# A minibinder against the C-terminal helices of NicR

The binder covers two helices and their connecting loop at the C-terminal end of the target, the HTH-type transcriptional repressor NicR from Antarctobacter heliothermus. This surface has threonines and leucines along its middle and charged residues toward either end.

Target sequence: MAAGKNAADSLDAMTLPGLKEVRQSPGYLIRRAHQQATAAYVAELGSGQITGVQFVALVAVAEEGGLSGTVVADRIGYDKMTTSHVLRRLERKALIERRTSLTDRRETLIFATPAGREIVAEVNERLGAVSEKLFRGLDPVEATTLLTILSKMETLARRG

The 64-residue minibinder meets it with an N-terminal loop and two helices.

Starting sequence: SEGYYSKEQLIRMVEDFIAFAKRFARLAEEAAKAGDTHSAEVNAEVAETNVGFIKFYTREALKR

Computed backbone of the complex, before any changes:
């Protein structure tokens, strides 16, 4: 019996991957890296402050006030539902506020509060430590290469 | 707090980001000469991002 010679054998080998092959896939590895980045953030900043997604959103509105929720979602790279949830949590913490648009009363505009700006400054001071926890075990050239590749992937995603 | 990388390792990272910025700037120039606007813009932006990394990790090195 010649292994791998007919289409049925080839399809079986291709359609039933083992866990070992799946754990070597780029999608799995990227998901695991994301989990480690979240863990590094929590380890450095604690779970009682704002989340990483909340921080990114807060930075966006602190950088430029008067953004709509749709524009915030686009700038931070998250879907509208996730962004809406994040902004509601920030508003409940009094880190952002909403104002009705003067030109379109059906639109709300988002601004960082003074408390929100203080949180951005506090988290920003810890970001170096967060990134180094994430890169633990990597030598410098591995860390710089990883960051450069990830930035190119993000740039490609944004530009189509 | 103290990070995982020494000052010398952070300086090495800065040097690597400088090399990457130069590489992607060169690739952007080559793509522009070839009329490949998309690749030129992508490579130019990656070079700019690496300059941002240079600034960030220089500041981290100074904290050591």
């Amino acid at each position: 019996m010649a292994a791998g010679k007919n289409a049925a054998d080839s399809l079986d080998a291709m359609t039933l991957p083992g866990l070992k092959e799946v754990r070597q896939s780029p999608g799995y590895l990227i998901r695991r890296a994301h989990q480690q980045a979240t863990a590094a953030y929590v380890a450095e900043l604690g779970s009682g402050q704002i989340t990483g997604v909340q921080f990114v959103a807060l930075v966006a509105v602190a950088e430029e006030g008067g953004l709509s929720g749709t524009v915030v979602a686009d700038r931070i790279g998250y879907d509208k539902m996730t962004t809406s949830h994040v902004l509601r949590r920030l508003e409940r913490k009094a880190l952002i506020e909403r104002r009705t648009s003067l030109t379109d009363r059906r639109e709300t505009l988002i601004f960082a509060t003074p408390a929100g700006r203080e949180i951005v400054a506090e988290v920003n001071e810890r970001l170096g430590a967060v990134s180094e926890k994430l890169f633990r075990g990597l030598d410098p050239v591995e860390a710089t290469t990883l960051l450069t590749i990830l930035s190119k992937m993000e740039t490609l995603a944004r530009r189509g | 707090s103290e990070g995982y990388y020494s000052k010398e390792q952070l300086i090495r990272m800065v040097e690597d980001f400088i090399a990457f910025a130069k590489r992607f700037a060169r690739l952007a120039e080559e793509a522009a000469k070839a009329g490949d606007t998309h690749s030129a813009e992508v490579n130019a932006e990656v070079a700019e991002t690496n300059v941002g990394f240079i600034k960030f990790y220089t500041r981290e090195a100074l904290k050591r």

All structures and binding outcomes described here are computed predictions, not measurements. Each trial edits the parent, meaning the best design so far, and edited residues always belong to the binder.

## The ends and middle of the interface

Trial 1 makes Val42Phe in helix 2, where the valine rests against target Leu156. The edit probably impairs binding. The variant cannot be placed reliably on the target, so there are no new contacts to interpret, though a phenyl ring may simply be too large here.

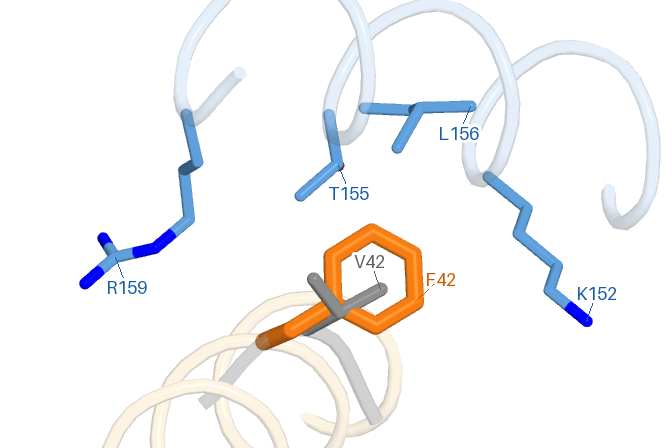
Val42Phe, with the old side chain in gray, the new one in orange, and target Lys152, Thr155, Leu156 and Arg159 in blue. Only one of the repeated predictions is pictured each time, with dashes for its possible hydrogen bonds; only those that persist from model to model count as bonds in the text.

Trial 2 makes Tyr5Val in the N-terminal loop. The tyrosine lies against target Glu132, Phe135 and Pro140, with hydrogen bonds from its backbone to Glu132 and to the backbone of target Leu138. The sequence containing Tyr5Val is predicted to bind more loosely. Again no dependable arrangement emerges, but valine presumably cannot span the surface that tyrosine covers.

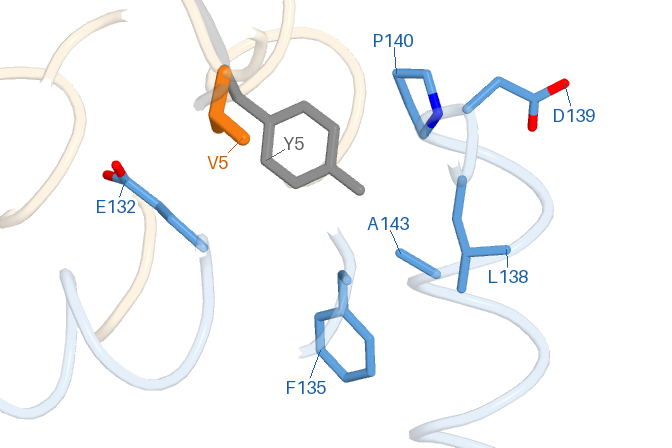
Tyr5Val beside target Glu132, Phe135, Leu138 and Pro140.

Trial 3 makes Phe20Ser in helix 1, where the ring covers target Thr144, Thr145 and Thr148. Introduced into the parent, it produces a predicted loss in binding. The variant's position is uncertain. Threonines offer methyl groups for nonpolar packing, and a small polar serine would likely leave them uncovered.

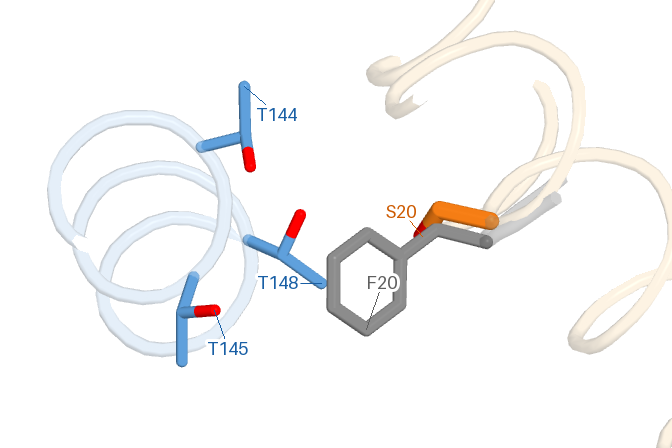
Phe20Ser opposite target Thr144, Thr145 and Thr148.

## Either side of the target's connecting loop

Trial 4 makes Tyr57Trp in helix 2, where the tyrosine touches target Leu147. The modelled complex holds together more tightly than the parent's, and Trp57 is carried forward. The indole lies against target Gly128, Ser131 and Glu132 instead, and elsewhere binder Ser1 gains a hydrogen bond to target Glu44. Glycine and serine leave a shallow patch on a helix, which plausibly suits a broad, flat ring.

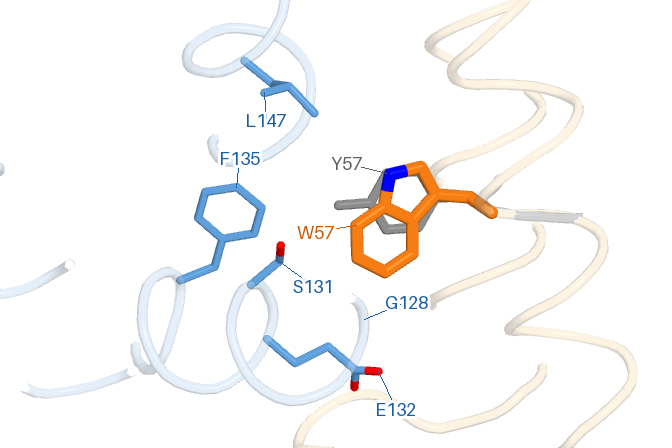
Tyr57Trp among target Gly128, Ser131, Glu132, Phe135 and Leu147.

Trial 5 makes Asp16Tyr in helix 1, replacing an aspartate that meets target Val141 and Thr144. Given this edit, the variant is expected to surpass the parent in binding, and it becomes the new parent. Tyrosine keeps those neighbours and adds target Pro140. This largely nonpolar patch probably prefers a hydrophobic partner to a carboxylate, which is costly to remove from water.

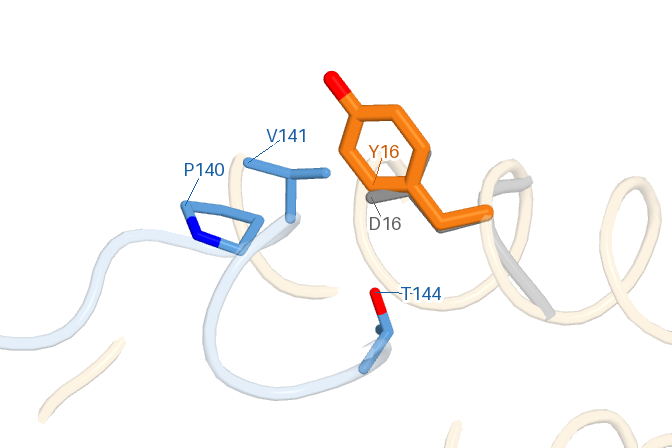
Asp16Tyr beside target Pro140, Val141 and Thr144.

Trial 6 makes Phe17Tyr at the next position, where the ring contacts target Thr144 and Leu147. According to the structural model, the edit greatly decreases binding. Tyr17 keeps Thr144 but loses Leu147, and binder Phe20 also loses touch with Thr144. The added hydroxyl may find neither room nor a polar partner, unsettling the packing around it.

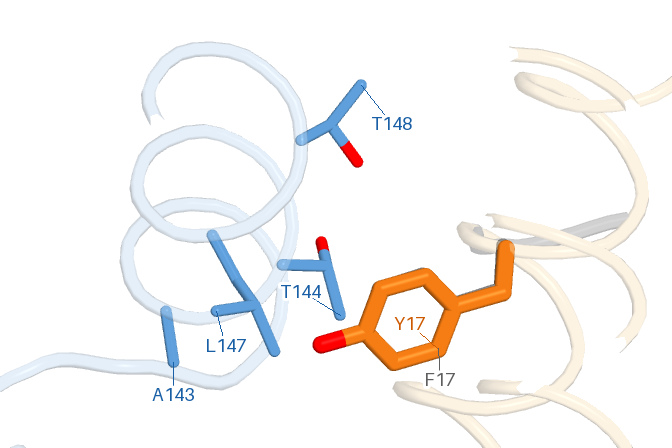
Phe17Tyr with target Ala143, Thr144, Leu147 and Thr148.

Trial 7 makes Arg12Gly in helix 1, where the arginine leans on target Pro140. This probably impairs binding. Glycine makes no lasting target contact, although binder Lys63 picks up a hydrogen bond to the backbone of target Glu125. Either the lost packing or glycine's tendency to destabilize helices could be responsible.

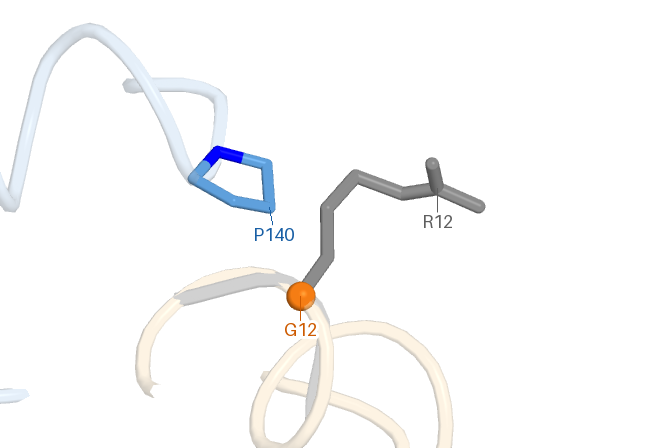
Arg12Gly near target Pro140.

Trial 8 makes Met13Tyr, also in helix 1, where methionine sits against target Pro140 and Thr144. The sequence containing it is predicted to bind far more loosely. Tyrosine retains those contacts and reaches target Ala143, but binder Tyr4 loses its packing with target Arg136, as does binder Tyr5 with target Phe135. The rigid ring may displace the binder's loop where flexible methionine fits beside it.

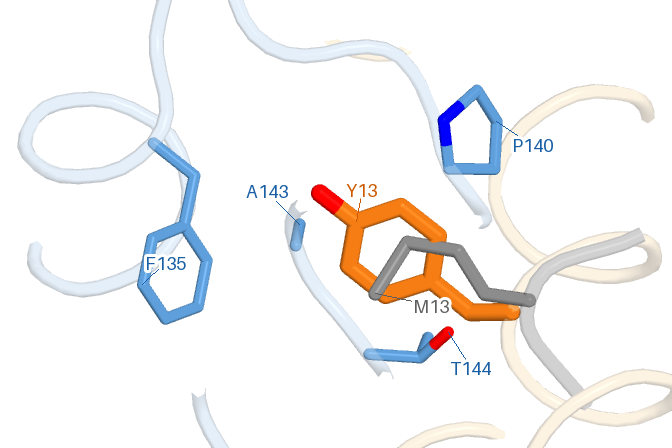
Met13Tyr among target Phe135, Pro140, Ala143 and Thr144.

## Around the rim

Trial 9 combines Arg12Gln with His38Arg. Arg12 contacts target Pro140, while His38, in helix 2, only grazes target Leu156 and Arg159. Introduced into the parent, the pair produces essentially no net change in predicted binding and is not kept. Gln12 still meets Pro140, and Arg38 brushes target Leu156, Arg159 and Gly160. Both seem to do much what their predecessors do.

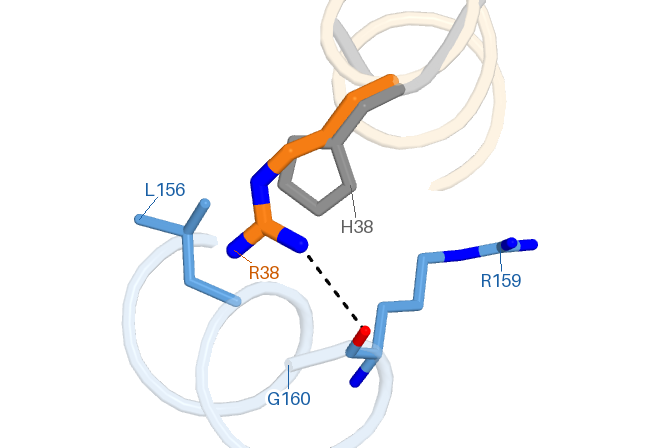
His38Arg, one edit of the pair, near target Leu156, Arg159 and Gly160.

Trial 10 takes His38Arg alone, replacing the same glancing contacts with target Leu156 and Arg159. The computed complex is about as tight as the parent's, so histidine stays. Arg38 now donates a hydrogen bond to the backbone of target Arg159. Such a peripheral bond probably competes with water and adds little.

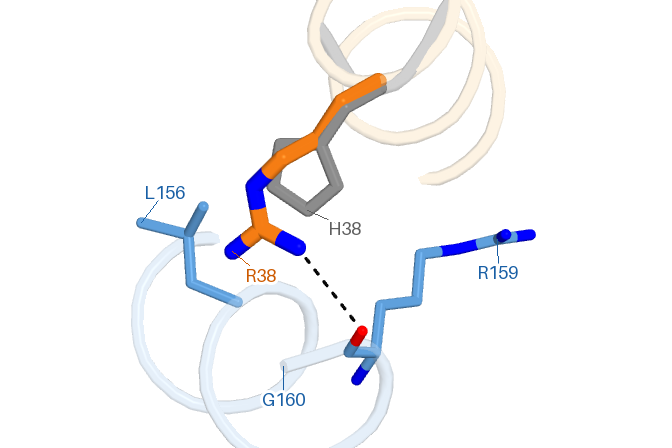
His38Arg with target Leu156, Arg159 and Gly160.

Trial 11 pairs Phe24Tyr in helix 1 with Glu60Gln in helix 2. Phe24 lies against target Thr148 and Lys152, and Glu60 touches target Gly128 near the similarly charged Glu132. Given both edits, the variant is expected to bind better than the parent, and both are carried forward. Tyr24 keeps the same partners, while Gln60 only skims Gly128. Relief of charge repulsion is a plausible reason, but the new hydroxyl may also suit the lysine's surroundings, and neither edit is tested alone.

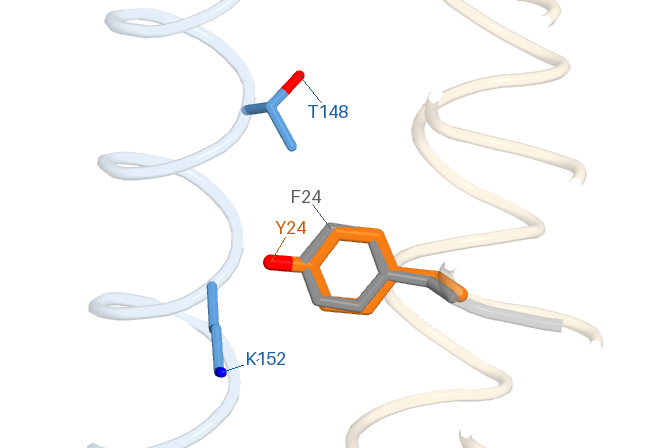
Phe24Tyr beside target Thr148 and Lys152.

## Helix 1 and its neighbours

Trial 12 makes Leu10Phe in helix 1, where leucine has only marginal contact with target Glu132. In the structural model, the edit decreases binding. Phe10 settles against Glu132, while binder Trp57 leaves that residue for target Phe135 and Leu147. Binder Tyr4 gains contact with target Lys133 but loses its hydrogen bond to the backbone of target Gly137. The larger ring appears to make its contact at its neighbours' expense.

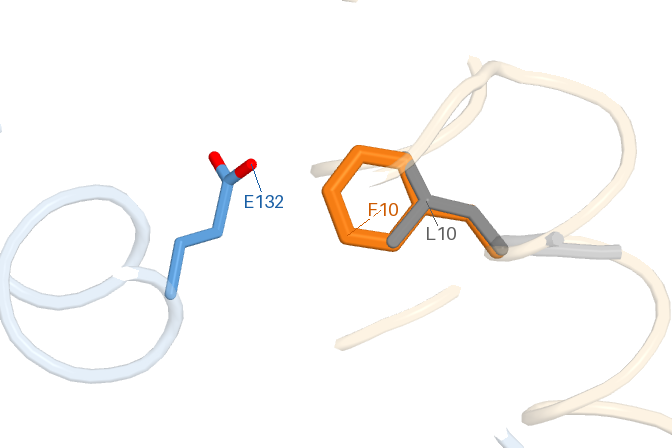
Leu10Phe next to target Glu132.

Trial 13 takes Arg12Gln alone, at the contact with target Pro140. It probably makes no appreciable difference to binding, and the parent keeps arginine. Glutamine preserves the contact. Set beside the glycine result, this suggests that the position needs a helix-compatible side chain that reaches the proline, with charge mattering little.

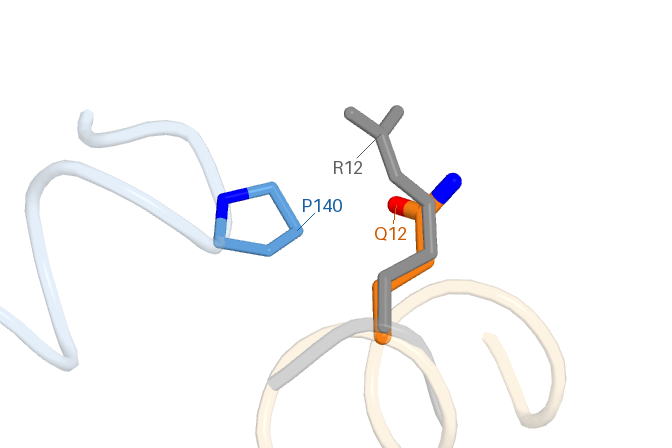
Arg12Gln next to target Pro140.

Trial 14 combines Phe20His with Val46Ile. Phe20 covers target Thr144, Thr145 and Thr148, and Val46, in helix 2, touches target Lys152. The sequence containing both is predicted to bind more loosely. His20 keeps Thr144 and Thr148 and hydrogen-bonds to the latter, but loses Thr145. Ile46 adds target Thr155, while binder Val42 trades Thr155 for target Arg159. Poorer nonpolar coverage at position 20 would agree with the serine result, though crowding by isoleucine could also contribute.

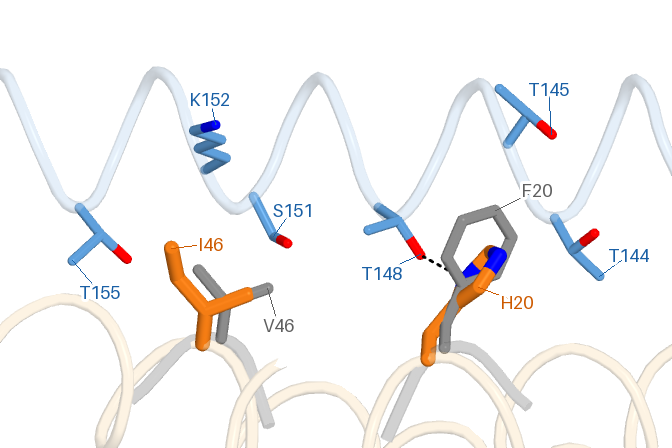
Phe20His and Val46Ile with target Thr144, Thr145, Thr148, Lys152 and Thr155.

Trial 15 makes Tyr16Leu, where the ring spans target Pro140, Val141 and Thr144. Introduced into the parent, it leaves computed binding about the same, so tyrosine remains. Leucine covers the same residues; elsewhere, binder Gln60 settles onto target Gly128 and binder His38 loses target Arg159. Hydrophobic coverage, aromatic or otherwise, seems to be what this patch needs.

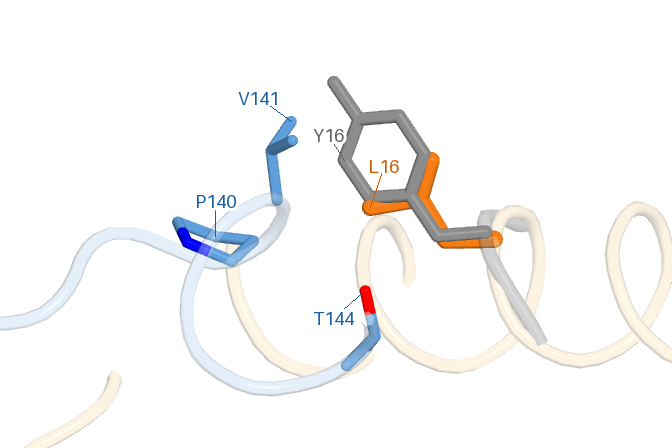
Tyr16Leu opposite target Pro140, Val141 and Thr144.

Trial 16 makes Tyr5Trp in the N-terminal loop. In this parent, Tyr5 lies against target Glu132 and Phe135, has a backbone hydrogen bond to Glu132, and bonds to the backbones of target Phe135 and Leu138. The modelled complex is less tight than the parent's. Trp5 adds target Ala143 but loses the hydrogen bond to Phe135. Binder Tyr4 gives up its hydrogen bonds to target Glu132 and Gly137 and its contact with Arg136, instead bonding to target Glu44 and touching Ala129. With valine also disfavored, tyrosine's particular size and hydroxyl seem to help seat the loop.

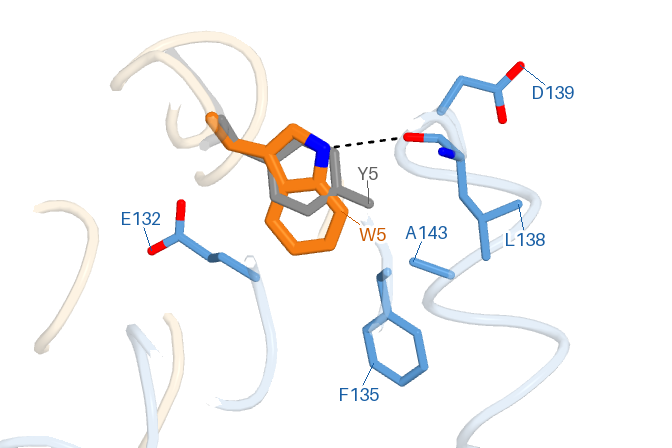
Tyr5Trp among target Glu132, Phe135, Leu138 and Ala143.

Trial 17 combines Arg12Gln and Tyr16Leu. Both parent residues touch target Pro140, and Tyr16 also covers target Val141 and Thr144. Given these edits, the variant is expected to roughly equal the parent in binding, and neither is adopted. All those contacts persist, and binder Gln60 again closes on target Gly128. Edits that look neutral separately also look neutral together.

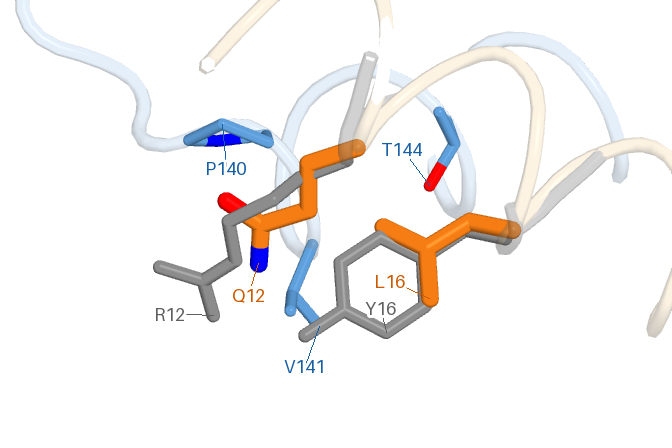
Arg12Gln and Tyr16Leu with target Pro140, Val141 and Thr144.

## The whole interface

The best design is the one from trial 11, carrying Asp16Tyr, Phe24Tyr, Tyr57Trp and Glu60Gln. It is predicted to bind far better than the starting design, and its interface is modelled with confidence.

Final sequence: SEGYYSKEQLIRMVEYFIAFAKRYARLAEEAAKAGDTHSAEVNAEVAETNVGFIKFWTRQALKR

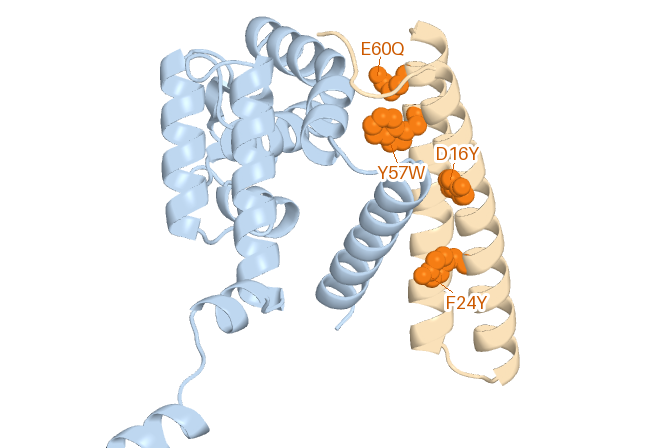
The final complex, with the target in pale blue, the binder in pale orange and the side chains that differ from the start as orange spheres.

The predictions favor a nonpolar centre, with binder Met13, Phe17 and Phe20 covering the target from Pro140 to Thr148. Beside it, position 16 does better with tyrosine or leucine than with aspartate, and position 12 accepts arginine or glutamine. Around target Glu132, they favor tryptophan at 57 and an undisturbed binder loop, with Tyr4 and Tyr5 hydrogen-bonded to the target's backbone. Binder Tyr24 and a neutral Gln60 are favored as a pair.

The final model also has salt bridges from binder Glu41 and Glu45 to the target's C-terminal arginines, and from binder Lys63 and Arg64 to target Glu125 and Glu132. These go untested, as do the contacts of binder Asn50, Phe53 and Phe56.

Above all, the predictions argue against tyrosine at 13 or 17. They also disfavor phenylalanine at 10 or 42, serine at 20, glycine at 12, and valine or tryptophan at 5. On this surface, an added contact appears to be worth little if making it dislodges the binder's N-terminal loop.